The target was a BFN domain-containing protein from Deferribacterales, and the sequence used may represent a single domain of it. The binding site combined a group of strands and their adjoining loops with a helical stretch and the tail near the C-terminus.

Target sequence: MFEVAVKCVMKEPLTSRYLLILESKDSSFYIPINIGVFEAEAIYTALNKIKSPRPLTYDFFKGILNVIDDIDISKITIYDVDGHVYKAKLEFAHNSKQCHVDCRPSDAIALGLRLNAPIFVEDDIVQKKKCVSKDCLQENEKIILEQLITDQATTYWNV

The starting design was a 67-residue minibinder with four helices: ELKEELKELFKKGEGKIFLILAIYYKENGISEEEVEKLKKILKSDDDDEESKYTKKYVFVLLIFYKN

Here is the predicted structure of the unmutated complex.
Amino acid sequence: MFEVAVKCVMKEPLTSRYLLILESKDSSFYIPINIGVFEAEAIYTALNKIKSPRPLTYDFFKGILNVIDDIDISKITIYDVDGHVYKAKLEFAHNSKQCHVDCRPSDAIALGLRLNAPIFVEDDIVQKKKCVSKDCLQENEKIILEQLITDQATTYWNV
Amino acid sequence: ELKEELKELFKKGEGKIFLILAIYYKENGISEEEVEKLKKILKSDDDDEESKYTKKYVFVLLIFYKN
Repeated sequence: MFEVAVKCVMKEPLTSRYLLILESKDSSFYIPINIGVFEAEAIYTALNKIKSPRPLTYDFFKGILNVIDDIDISKITIYDVDGHVYKAKLEFAHNSKQCHVDCRPSDAIALGLRLNAPIFVEDDIVQKKKCVSKDCLQENEKIILEQLITDQATTYWNV
Repeated sequence: ELKEELKELFKKGEGKIFLILAIYYKENGISEEEVEKLKKILKSDDDDEESKYTKKYVFVLLIFYKN
């Protein structure tokens, strides 16, 4: 498995859905994951250390965990994908016993950012072609830059 | 002007986010009819900040489907 970080969350304009963008720690891959608007807001506020006027669900869950003794959050693992549905687990120790809870990546990451939990992805996710390689991005950047240089006025550019 | 703004976005790495989205939708599907809707969005007269952001994304997406 390999470690990832949250790069950003964004609203995509075509379907009005939100995307979570994960970046591998070696900076070779991105993993885009469809998430809900509420989870996107929770991740955004955690990333930017924004204090919400209303407590978010995950601020509440963090508060509950902080008052419970003998729970040590270990890591988040994204362990499978079926179509576009990613499966994750939050791994922790309770009374020195290793435990996990199956969850959506969005929920695990929203909470995990608040708890400073590291995020990991199983190697099988890369094999299922759910990652966007940075080499692919560089080629596409070159194509776009070349089109910007080639012609000033096209049907699609200068309306 | 729009070309220069796009060049700056790619230099600063924000353009990479638009490329990730374009590749994501190319793999998950977008119809030729939806492509025509996106061209209409690009030609609209709206100039607020949300519309400018949307037009930048649509512009990158359409370039990818042309290539």

All structures and changes in binding described here came from computation, and none was measured. Each mutant was built from, and compared with, the best design at that point, called the template. Replacements always refer to the binder.

## Mutant 1: I20W

The I20W mutant ranked worse than the starting design, which remained the template. I20, in helix 2, had nestled among target I21, Y30, P32 and L137. With tryptophan, the binder could not be placed reliably, suggesting that this largely hydrophobic patch lacked room for an indole ring.

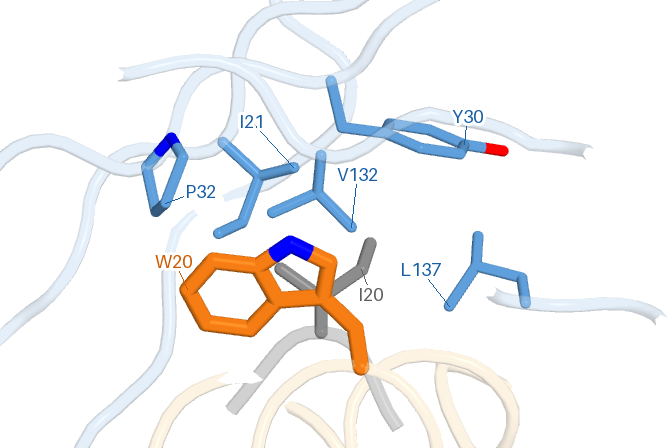
I20W overlaid on the template's pose near target I21, Y30, P32 and L137, with the old side chain gray, the new one orange and target residues blue. The close-ups each come from a single predicted structure, whose polar contacts are dashed; a bond that most other predictions lack is treated as absent in the text.

## Mutant 2: I63K

Computed binding went down with I63K, and it was discarded. The helix 4 isoleucine had rested against target I144 and Q147, whereas the mutant had no dependable binding geometry. A charged amine was probably a poor partner for the nonpolar surface of target I144.

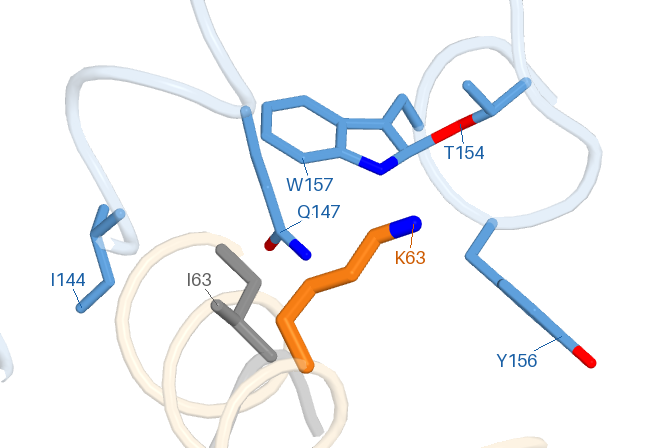
I63K overlaid on the template's pose, with target I144, Q147, Y156 and W157.

## Mutant 3: K3Y+K16T

K3Y+K16T left predicted binding about the same and was not retained. In helix 1, tyrosine reproduced the lysine's packing and backbone hydrogen bond with target L148. In helix 2, K16 had only grazed target L137 and E141, while threonine formed a hydrogen bond to E141. The effects of the two replacements could not be separated.

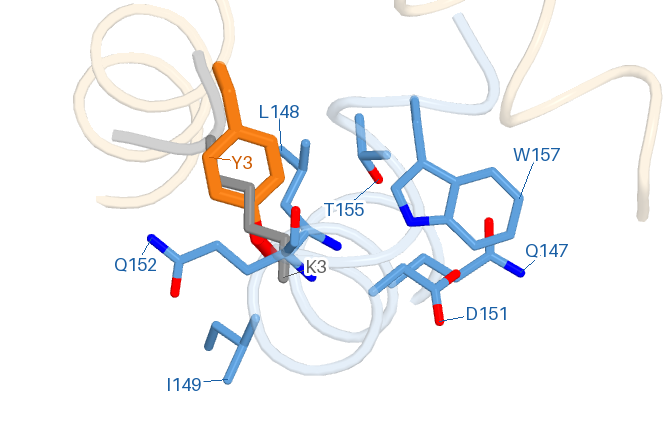
K3Y beside target Q147, L148, I149 and W157.

## Mutant 4: Y25E

Y25E ranked level with the template, which was kept. The helix 2 tyrosine had hydrogen-bonded to target E12 and lain against E12 and L14. Glutamate made no lasting contact, and the binder adopted a different pose, so the tie did not show that the tyrosine was dispensable in the original arrangement.

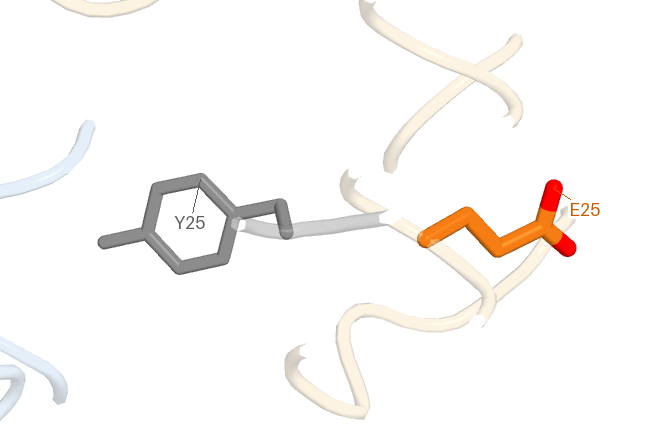
Y25E, with the template binder superimposed on the new pose.

## Mutant 5: L61F

The L61F mutant was predicted to bind more tightly and became the template. Neither side chain at this helix 4 position touched the target consistently. Elsewhere, binder K16 gained a salt bridge and a backbone hydrogen bond with target E141, and binder K11 met target L145, while contacts with target Y156 and I143 lapsed. The benefit was presumably indirect, perhaps arising from altered packing within the binder.

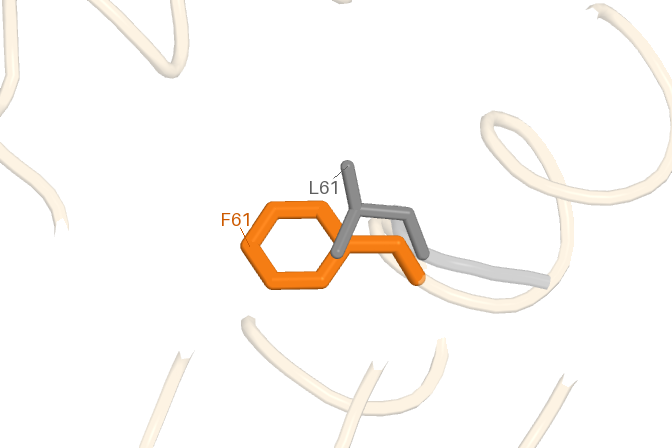
L61F, with no target residue near enough to be shown.

## Mutant 6: L21A

L21A had a positive predicted effect and was carried forward. Alanine preserved the contact between this helix 2 position and target M10. Binder I17, F18 and L19 gained contacts with target K7, M10 and I144, respectively, although the recently formed contacts of binder K11 and K16 disappeared. The smaller side chain may have let the helix settle more snugly against the target's strands.

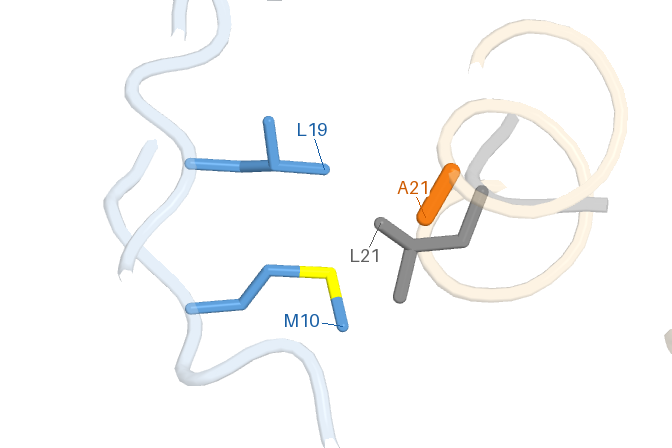
L21A next to target M10 and L19.

## Mutant 7: F64V

With F64V, computed binding went up, and the replacement joined the template. The helix 4 phenylalanine had leaned on target N140, which valine scarcely reached. Binder I23 now met target C136 and N140, and binder Y25 met target L19, while some contacts with target P32 and N34 were lost. Removing a bulky ring from beside a polar residue possibly made room for helix 2.

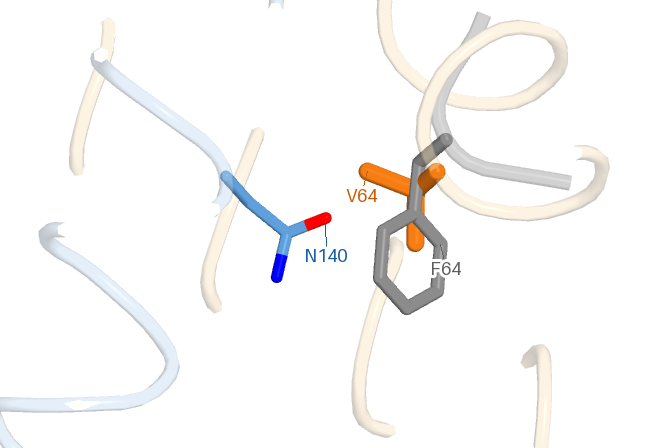
F64V beside target N140.

## Mutant 8: T54S

T54S made no appreciable difference to the ranking and was not adopted. Threonine in helix 4 had rested on target P13, and serine, one methyl group smaller, only brushed it. That contact appeared to contribute little.

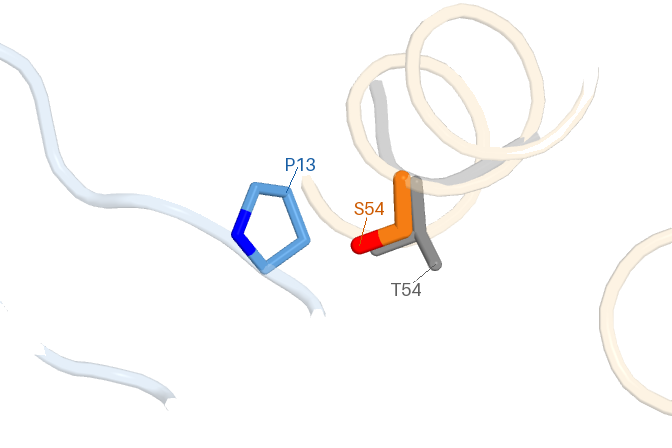
T54S facing target P13.

## Mutant 9: Y24W

The predicted effect of Y24W was neutral, so tyrosine stayed. Tryptophan maintained the helix 2 contacts with target L19 and P32 and extended to target N34 and V132. There seemed to be space for a larger aromatic ring here, but no net advantage in filling it.

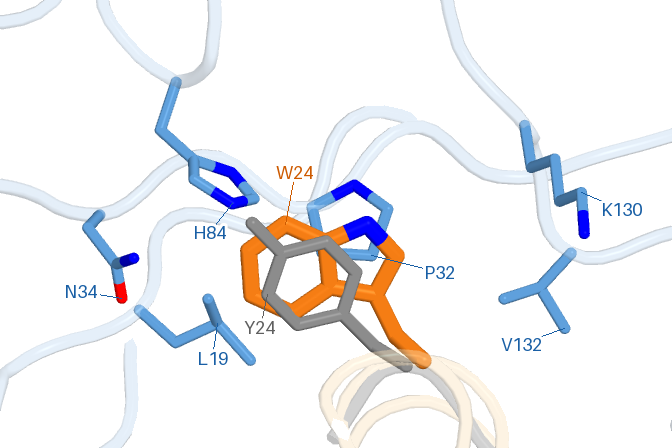
Y24W among target L19, P32, N34 and V132.

## Mutant 10: K3A

K3A ranked about the same as the template and was set aside. Lysine had lain against target L148 and hydrogen-bonded to the backbone of target T150. Alanine made only glancing contact with target L148 and Q152, which suggested that little depended on a long side chain at this end of helix 1.

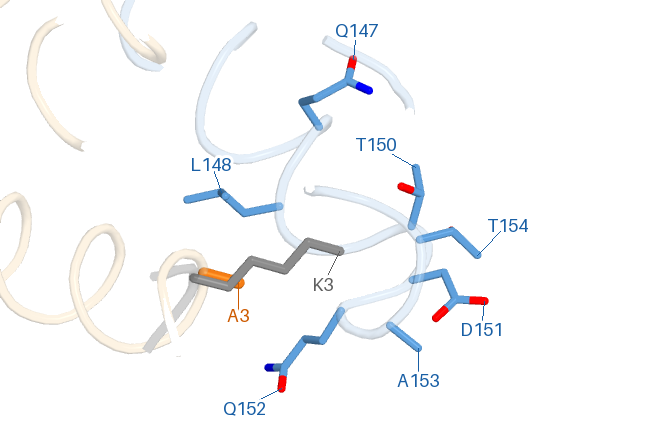
K3A near target L148, T150 and Q152.

## Mutant 11: K3L

Computed binding held steady with K3L, leaving the template as it was. Leucine gave up the hydrogen bond to target T150 and only skimmed target L148, D151 and A153. Binder L62 and I63 picked up contacts with target W157, without evident net benefit. Position 3 thus appeared to tolerate quite different side chains.

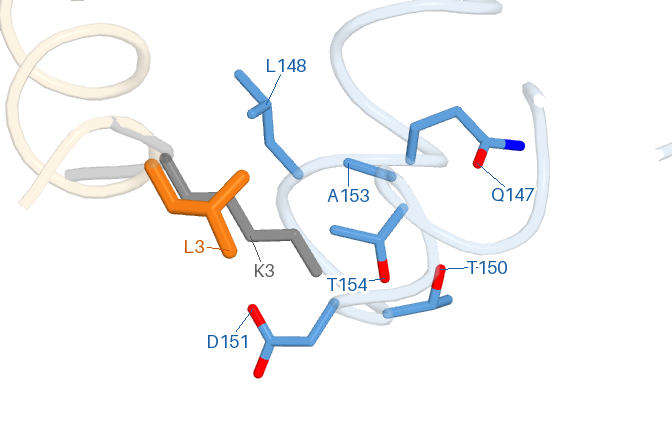
K3L near target L148, T150, D151 and A153.

## Mutant 12: E27K

The E27K mutant was predicted to bind about as tightly as the template and was not kept. Glutamate, late in helix 2, had no persistent partner on the target. Lysine reached target K129 and hydrogen-bonded to the backbone of target K128 and C131. The cost of ordering a flexible, positive side chain beside several lysines may have offset those bonds.

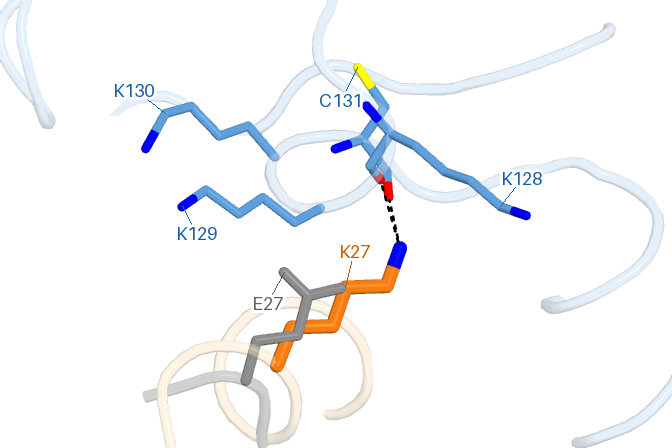
E27K alongside target K128, K129, K130 and C131.

## Mutant 13: L19A

L19A left the ranking essentially unchanged, and leucine was retained. This helix 2 residue had contacted target L137, N140, E141 and I144, whereas alanine hardly reached L137 and I144. New contacts from binder Y57 to target M10 and from binder I63 to target I143 may have compensated.

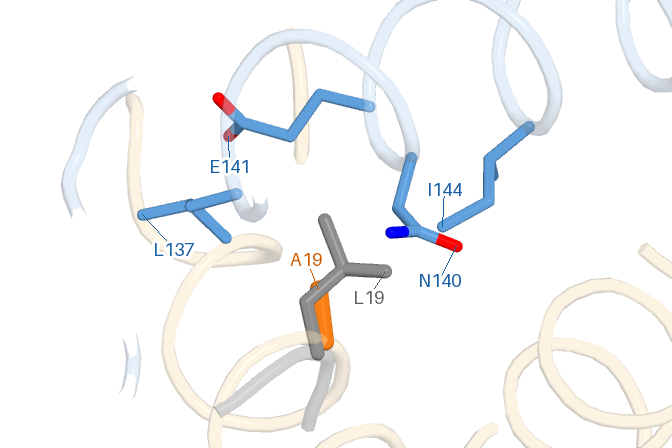
L19A opposite target L137, N140, E141 and I144.

## Mutant 14: F10L

Computed binding fell sharply with F10L, which was rejected. The helix 1 phenylalanine had spanned target E141, I144 and L145, and leucine held only the last two. Binder I17 and F18 also lost target M10, and binder Y53 lost target P13. The flat, nonpolar ring probably fitted the target helix in a way that helped seat the rest of the binder.

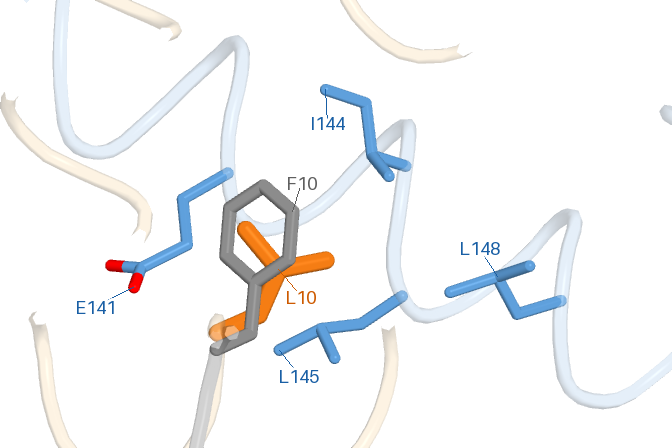
F10L against target E141, I144, L145 and L148.

## Mutant 15: L19H

The L19H mutant ranked far worse, so the template stood. Histidine touched the same target residues as leucine and added a hydrogen bond to target N140, but binder I23 lost its hold on target C136 and N140. Since alanine had been tolerated, the likely problem was the burial of a rigid, polar ring, more than the absence of leucine.

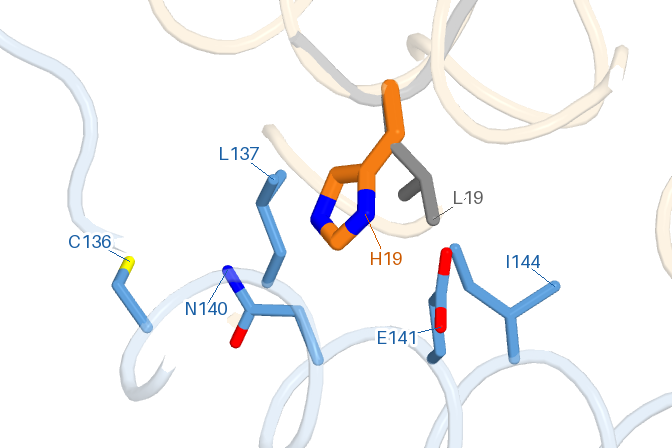
L19H with target C136, L137, N140, E141 and I144.

## Mutant 16: K43S

K43S had a negligible predicted effect and was not carried forward. The helix 3 lysine had been in marginal contact with target W157 and N158, and serine made no sustained contact. This was consistent with a peripheral position.

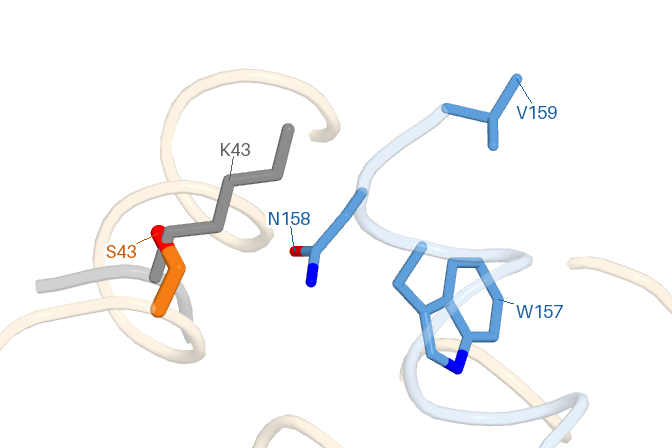
K43S near target W157, N158 and V159.

## Mutant 17: F10Y

The F10Y mutant was predicted to bind more weakly and was dropped. Tyrosine covered target E141, I144 and L145 just as phenylalanine had, so the contacts did not explain the loss. One possibility was that the added hydroxyl shed water without gaining a hydrogen bond in return.

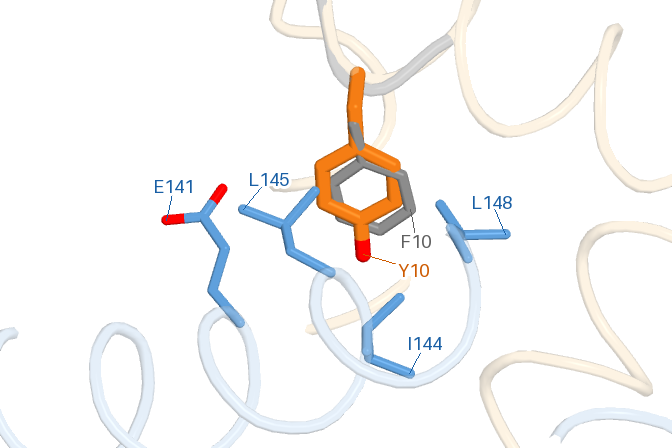
F10Y against target E141, I144, L145 and L148.

## Mutant 18: T54N

Predicted binding was little altered by T54N, and threonine remained. Asparagine preserved the contact with target P13. Among other shifts, binder E50 formed a salt bridge with target K11, and target L14 exchanged binder Y57 and F61 for I30. As with serine, a modestly sized polar residue seemed sufficient.

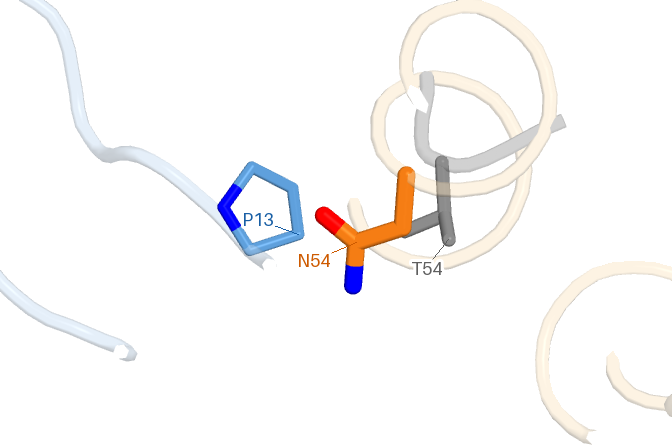
T54N facing target P13.

## Mutant 19: L38G+K66N

L38G+K66N ranked better, and both replacements entered the template. In helix 3, glycine gave up most of the leucine's contact with target L14. In helix 4, asparagine lay against target Y156, where the template's lysine had made no stable contact. Binder K16, Y24 and Y25 gained interactions with target Y30, N34 and R17, respectively, while binder I17 and F18 left target M10. Glycine usually destabilizes helices and might have allowed some readjustment, but neither replacement was tested alone, so neither could be credited.

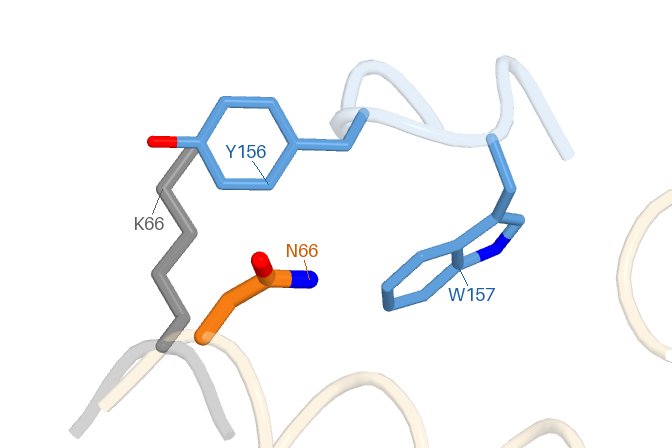
K66N beside target Y156 and W157.

## Final design and target preferences

The best design overall was mutant 19, which carried L21A+L38G+L61F+F64V+K66N. It ranked far better than the starting design, and its interface was predicted with confidence.

Final sequence: ELKEELKELFKKGEGKIFLIAAIYYKENGISEEEVEKGKKILKSDDDDEESKYTKKYVFVFLIVYNN

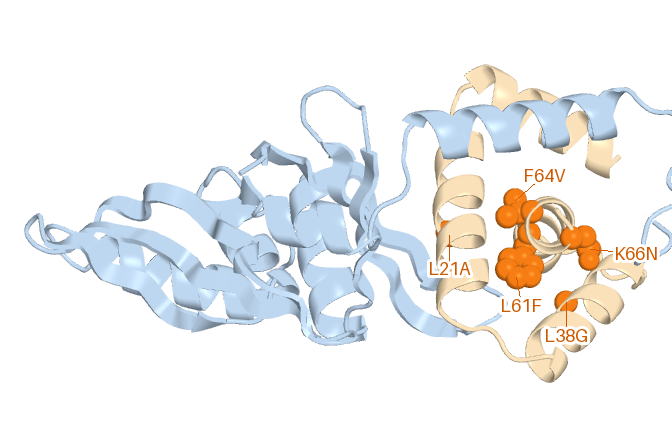
The final complex, with the target pale blue, the binder pale orange and side chains that differ from the start shown as orange spheres.

The predictions favored a mainly hydrophobic interface anchored by binder F10 on target E141, I144 and L145, binder I20 on target I21, Y30, P32 and L137, and binder I63 on target I144, Q147 and W157. Phenylalanine was preferred over both leucine and tyrosine at position 10. Isoleucine was preferred over a bulky ring at 20 and over a positive charge at 63, although only one alternative was tried at each. Binder position 19 accepted leucine or alanine, but histidine was strongly disfavored.

Around these anchors, computed binding benefited from smaller nonpolar residues at binder positions 21 and 64, phenylalanine at 61, and glycine at 38 together with asparagine at 66. The aromatic binder residues Y24 and Y25 covered the target's strands and hydrogen-bonded to target N34, while binder positions 3, 27, 43 and 54 tolerated the replacements tried. Added contacts or hydrogen bonds did not reliably improve the ranking. Overall, the predictions favored preserving the nonpolar anchors, trimming selected neighbors, and keeping oversized or polar side chains out of the central positions.